The target was the Coenzyme Q-binding protein COQ10 START domain-containing protein from Bacteroidota.

Target sequence: MRLDLQTPVAGDYRQVLARFDRSLFEQLTPPGAKVELVRFDGSHKGDVVHIRLHLPLLPAQDWVSHITDEGETEERAWFVDEGRQLPFFLRQWKHQHIVENRGASCVIIDRIDFGTPGWLPAFLLWPVLWAQFAFRKPVYRRVFGRT

Starting antibody Fv, numbered sequentially along each chain: VH: EVKLEESGGGLVQPGGSMKLSCAASGFARNSRRMDWVRQSPEKGLEWVAEIRYTTGSYAIHYAESVKGRFTVSRDDSKSSVYLQMNSLRAEDTGIYYCSGANFEYWGQGTLVTVSA VL: QVVLTQSPGIMSASPGEKVTITCSASSSTPLLYWFQQKPGTSPKLWIYSKYPFDSGVPARFRGSGSGTSYSLTISRMEAEDAATYYCQQYVNHIYTFGGGTKLEIK

Modelled complex:
């Protein structure tokens, strides 16, 4: 199942993507979420990001993503993370971080493909994930500027 | 296409010094992680060092066996990574590989022989 | 520091046989990777934890295990699978390789 959220921001698309670093990652964590950052290599192909989710009434959940692709053209810059170890409610995770060129401004695209285990219909998780990633929009606008 | 090419290997006496170079090309973005890995018939593969860009500087880590004797550095304007090896020992003999993107890409290696 | 112990050091298998190579870690590790190396070539990243790295890795290869005990399985041995296999892990900025397992075709 897919989520596709777009956020127009100010600035050059190459420099916007280059600022997808540890500092931005920490700011994108929703308030009240208990996330432990175990490993953060960066956003280049081969990099590993390991977080530990602390959910109420559950054991800590490991989420390990690998950066599997990256690129840049005159129209966009991107990197892709894919889940290699996922929380119990996810079976598949692919997150494309795309910044599209709009000249003096750009658009940040969060494109997420996810799958759930057979006991959890994906359409039930979709609104929850949408809300979590919609939180990123005001953070992006604050960090990079409004158009 | 990503390409890694090591150079600077050769014969050196124990206690000597040598500097290896790795020329990198074809990566989509700069500021990537680079690693040195060596291989010998006796020990197989052995990770040596990493260097990556972080927050306006470099994060650098070494295997315990080479700490204090080896220094890794990089020059991103030349797309190059270097390994300065000092106080060389016979057990440092092996093929030295440059590797990128968390071991997804490897060069062909350069042979270092430390022999009296 | 984590030590990775591979077993066996050398083994042979006939075409079509199931092959299992083990890697034991001295302490628990969340992820373990596998590399393939043929003579005269550089190592290749082969298995991400449990799965082939990319489409160039035959689907007959699988990793398994957790904690301190891991294995690489080839469901049906083929002649091209003859190579040396290394396990690898990461803990606190340090990478460690296993000693390797040389797999030969009978």

All structures and effects on binding were computed rather than measured, and may be mistaken.

## Step 1: CDR-H1 and CDR-L1

The first step combined heavy-chain N to Y at position 30 with light-chain L to V at position 31 and Y to W at position 33. N30 had no steady contact, L31 lay against target V64, and Y33 hydrogen-bonded to target H66. Predicted affinity fell, and the starting design remained the baseline. The variant could not be placed reliably on the target, leaving the cause open.

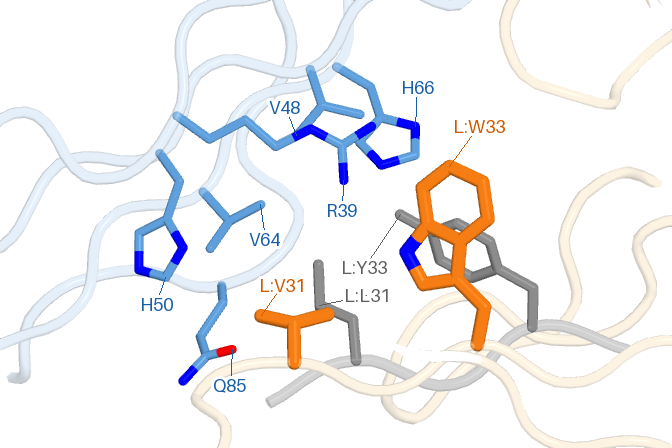
Light-chain Y to W at position 33 and L to V at position 31, with old side chains gray, new ones orange, and target residues, including V64 and H66, blue. The close-ups each come from a single predicted structure, whose polar contacts are dashed; the text counts only contacts that most of the models share.

## Step 2: Larger aromatics

The substitutions were heavy-chain N to Y at position 102 and light-chain Y to W at position 48. N102, in CDR-H3, touched target G46 and hydrogen-bonded to its backbone; Y48, in the framework, rested on target H66 and R84. The pair scored far below the baseline and was dropped. No dependable binding geometry emerged, and neither substitution could be blamed alone.

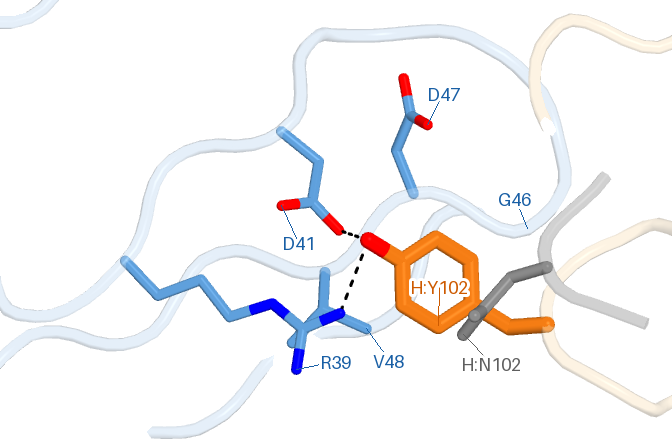
Heavy-chain N to Y at position 102, near target G46 and D47.

## Step 3: Two changes of charge

Heavy-chain R to W at position 29 and N to D at position 102 accompanied light-chain Y to L at position 48. R29 formed a salt bridge with target E70, N102 bonded to target G46, and Y48 touched target H66 and R84. The combination was predicted to weaken binding greatly and was discarded. Its contacts were uncertain, but the tryptophan could not have kept the salt bridge, and aspartate lacks asparagine's hydrogen-bond donor; either may have mattered.

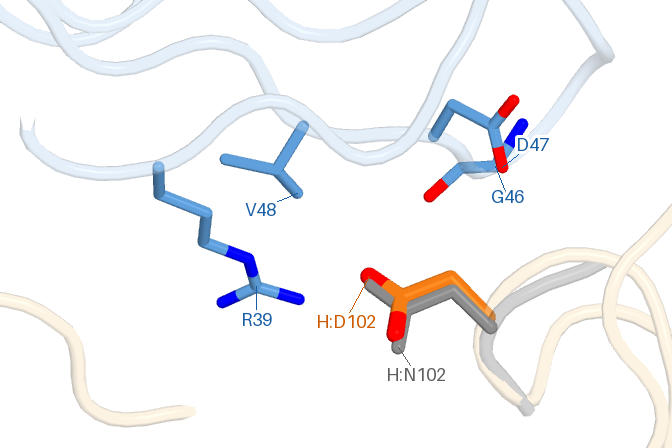
Heavy-chain N to D at position 102, overlaid on the earlier pose beside target G46 and D47.

## Step 4: A tyrosine in CDR-L3

Light-chain Y to V at position 95 replaced a hydrogen-bond partner of target R39. The variant came out behind in the prediction, and the tyrosine stayed. Although the new geometry was unresolved, the short, nonpolar valine side chain cannot make that bond, a plausible reason for the loss.

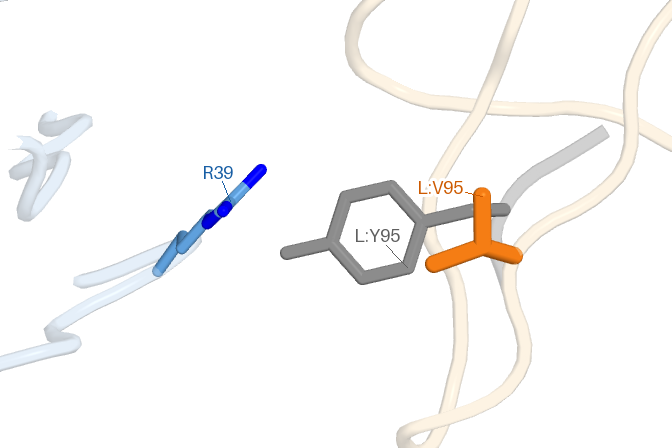
Light-chain Y to V at position 95, with target R39.

## Step 5: Three tyrosines

Heavy-chain Y to F at position 105 joined light-chain Y to V at position 48 and Y to N at position 90. Y105 hydrogen-bonded to target K45, Y48 lay on target H66 and R84, and Y90 leaned against target R39. The set was expected to reduce affinity and was not kept. With no trustworthy placement, the loss of one hydroxyl could not be separated from the loss of two rings.

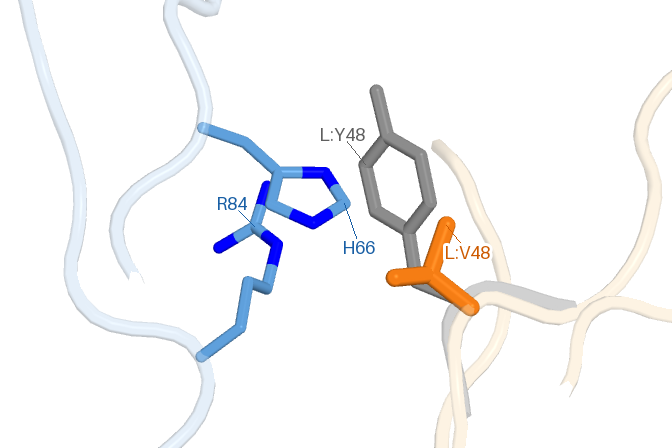
Light-chain Y to V at position 48, overlaid on the earlier pose with target H66 and R84.

## Step 6: Smaller side chains

Heavy-chain N to S at position 102 shortened the partner of target G46, while light-chain Y to L at position 48 removed the ring beside target H66 and R84. This variant scored below the baseline and was set aside. Its contacts could not be assigned, though serine may have been too short to preserve the backbone hydrogen bond.

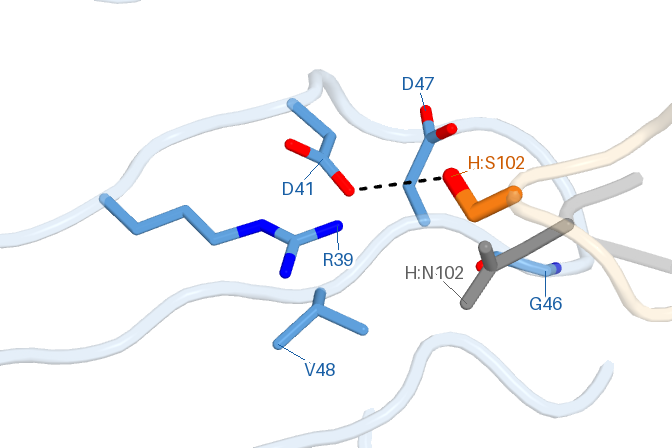
Heavy-chain N to S at position 102, near target G46 and D47.

## Step 7: An asparagine in CDR-H1

Heavy-chain N to S at position 30 altered a residue with no persistent target contact. Predicted affinity was essentially unchanged, and the baseline kept its asparagine. Serine found no steady partner either, which probably explained the indifference.

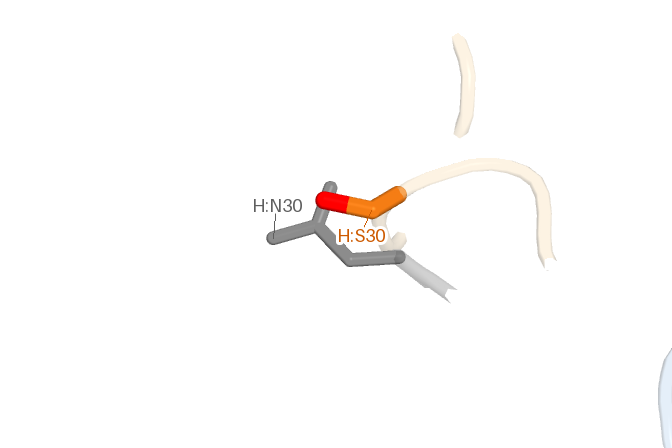
Heavy-chain N to S at position 30, with the old binder overlaid on the new pose and no target residue close enough to draw.

## Step 8: A carboxylate in CDR-L1

Light-chain L to E at position 31 put an acid where leucine had rested against target V64. Predicted affinity rose sharply, and the variant became the baseline. E31 kept the V64 contact and added a salt bridge to target R39, while neighbouring light-chain P30 gained contact with target D62.

Glutamate probably suited the site because its methylene groups could lie against valine while its carboxylate paired with arginine. It may also have eased the repulsion between target R39 and nearby heavy-chain R33.

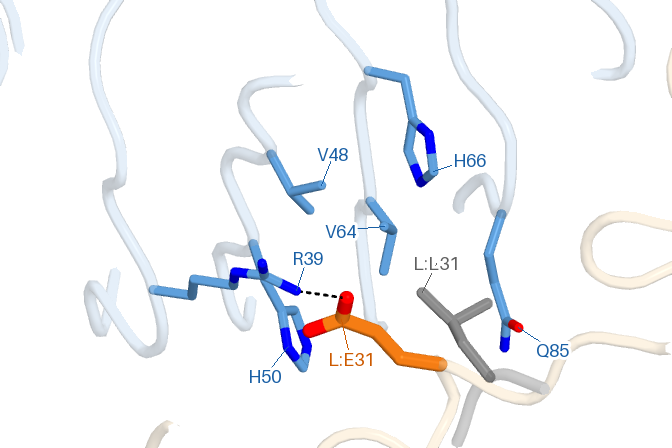
Light-chain L to E at position 31, with target R39 and V64.

## Step 9: An arginine and a framework tyrosine

Heavy-chain R to Y at position 33 was paired with light-chain Y to E at position 48. In the new baseline, R33 formed salt bridges with target D41 and D47 despite lying near target R39, and Y48 touched target R84. The variant came out far behind in the prediction and was dropped. No reliable complex was obtained, but losing two salt bridges may have outweighed any relief from repulsion.

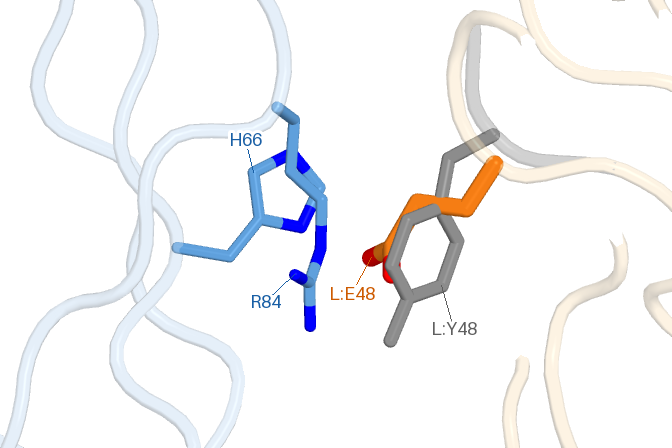
Light-chain Y to E at position 48, overlaid on the earlier pose with target H66 and R84.

## Step 10: Position 33 in each chain

Heavy-chain R to Y at position 33 returned, now with light-chain Y to W at position 33. The arginine paired with target D41 and D47, and the tyrosine lay against target H66. These substitutions were expected to reduce affinity severely, so the baseline stood. The geometry was again uncertain. Two large losses sharing one substitution pointed to the arginine, although neither step isolated it.

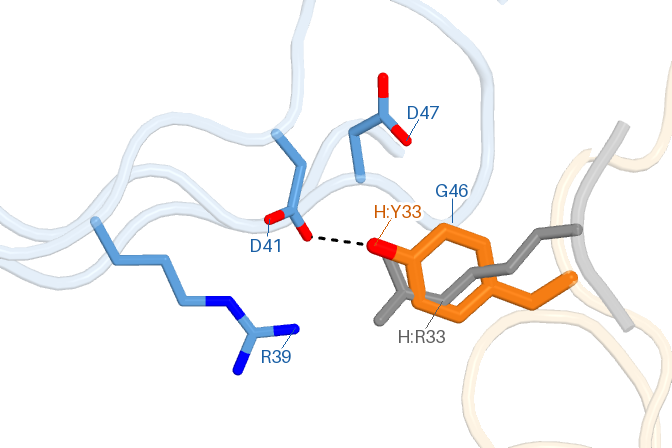
Heavy-chain R to Y at position 33, with target R39, D41 and D47.

## Step 11: Branched aliphatic residues

Heavy-chain A to I at position 101 came with light-chain T to V at position 29 and P to I at position 30. A101 only grazed target G46, T29 had no steady partner, and P30 contacted target H50, D62 and V64. The trio was predicted to strengthen binding, and all three entered the baseline.

I101 reached target K45, while V29 remained unengaged. I30 kept the H50 and D62 contacts, lost V64, and hydrogen-bonded through its backbone to target Q85. Greater reach at 101 and a backbone freed from proline's ring could both have contributed.

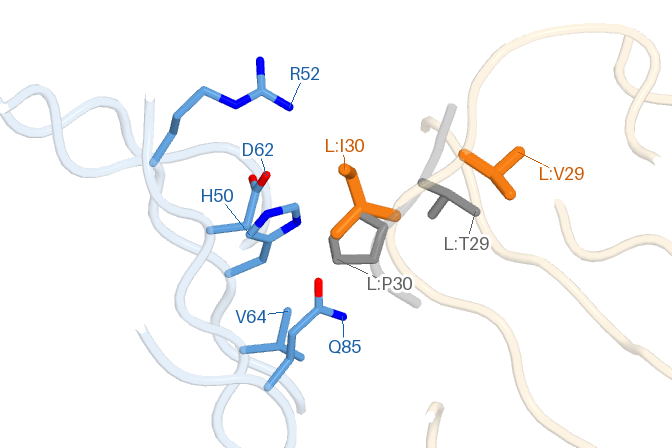
Light-chain P to I at position 30 and T to V at position 29, with target H50, D62 and Q85.

## Step 12: Histidine and leucine

The substitutions were heavy-chain R to H at position 29 and light-chain Y to L at position 48. By now R29 merely brushed target E70, G71 and E72, while Y48 rested on target H66 and R84. The pair scored above the baseline and replaced it.

H29 settled against E70, and L48 retained both of tyrosine's partners. Firmer contact with E70 may have helped, but the credit could not be divided. Leucine's acceptance here suggested that its companion substitutions caused the losses in steps 3 and 6, although the baseline had since changed.

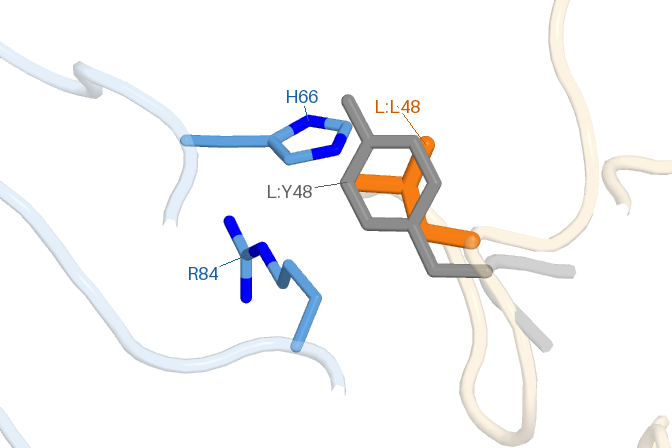
Light-chain Y to L at position 48, with target H66 and R84.

## Step 13: A cation in CDR-L1

Light-chain I to R at position 30 replaced the residue that touched target H50 and D62 and bonded through its backbone to target Q85. Predicted affinity fell steeply, and isoleucine was retained. The variant had no dependable placement. Despite the nearby acid D62, a long, charged side chain may have fitted poorly where compact proline and isoleucine had been accommodated.

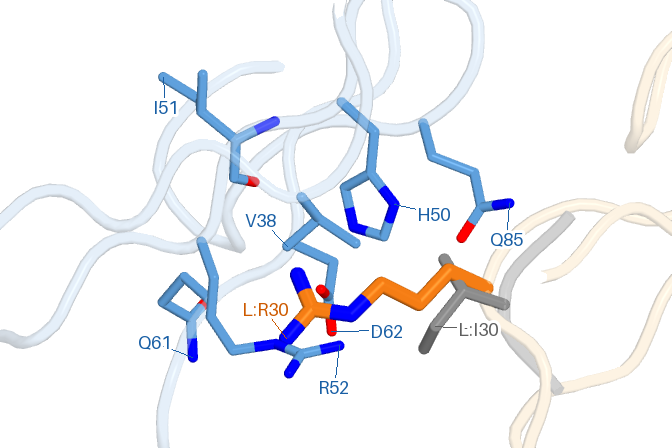
Light-chain I to R at position 30, overlaid on the earlier pose with target H50, R52 and D62.

## Step 14: Redistributing charge

Heavy-chain R to Y at position 32 and E to R at position 104 accompanied light-chain S to D at position 49. R32 lay against target H44; E104 had only glancing contact with target K45, as did S49 with target R84 and Q85. The combination was predicted to weaken binding and was not adopted.

Y32 touched target H44, K45 and E70, hydrogen-bonding to the last, while R104 skimmed target G46 and H66, and D49 grazed Q85. Light-chain I30 gained packing against target Q85, and light-chain E31 a hydrogen bond to target H66. However, E31 lost its salt bridge to target R39, and light-chain L48 lost target R84. Those losses plausibly outweighed the additions.

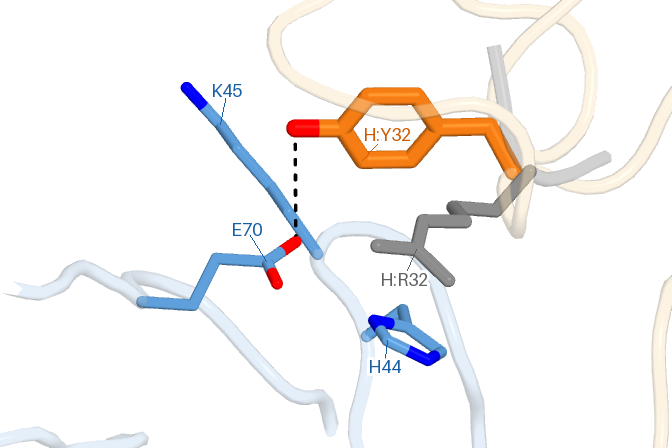
Heavy-chain R to Y at position 32, with target H44, K45 and E70.

## The resulting interface

The best design was that of step 12, which came out far ahead of the start in the prediction. It carried heavy-chain H29 and I101 and light-chain V29, I30, E31 and L48.

Final sequence: VH: EVKLEESGGGLVQPGGSMKLSCAASGFAHNSRRMDWVRQSPEKGLEWVAEIRYTTGSYAIHYAESVKGRFTVSRDDSKSSVYLQMNSLRAEDTGIYYCSGINFEYWGQGTLVTVSA VL: QVVLTQSPGIMSASPGEKVTITCSASSSVIELYWFQQKPGTSPKLWILSKYPFDSGVPARFRGSGSGTSYSLTISRMEAEDAATYYCQQYVNHIYTFGGGTKLEIK

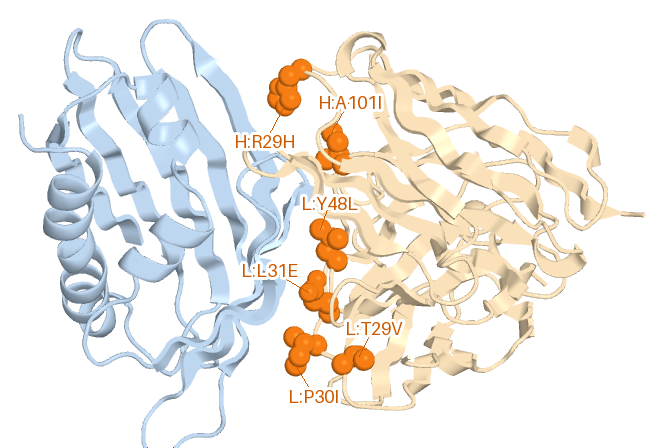
The final complex, with the target pale blue, the binder pale orange, and side chains that differ from the start as orange spheres.

The predictions favored a binder that surrounded target R39 with light-chain partners: a glutamate at 31 that also touched target V64, a hydrogen-bonding tyrosine at 95, and a packing tyrosine at 90. The first two had the clearest support, from single substitutions. They also favored keeping heavy-chain R33 opposite target D41 and D47, the heavy-chain N102 amide at the backbone of target G46, and light-chain Y33 against target H66, though these were tested only in combinations.

Around this centre, the preferred designs used medium-sized side chains for packing, also introduced in groups: light-chain I30 on target H50 and D62, light-chain L48 on target H66 and R84, heavy-chain I101 on target K45, and heavy-chain H29 on target E70. The predictions disfavored arginine at light-chain 30, valine at light-chain 95, and combinations that replaced heavy-chain R33 or N102, put tryptophan at light-chain 33, or gained other contacts at the expense of the salt bridge to target R39.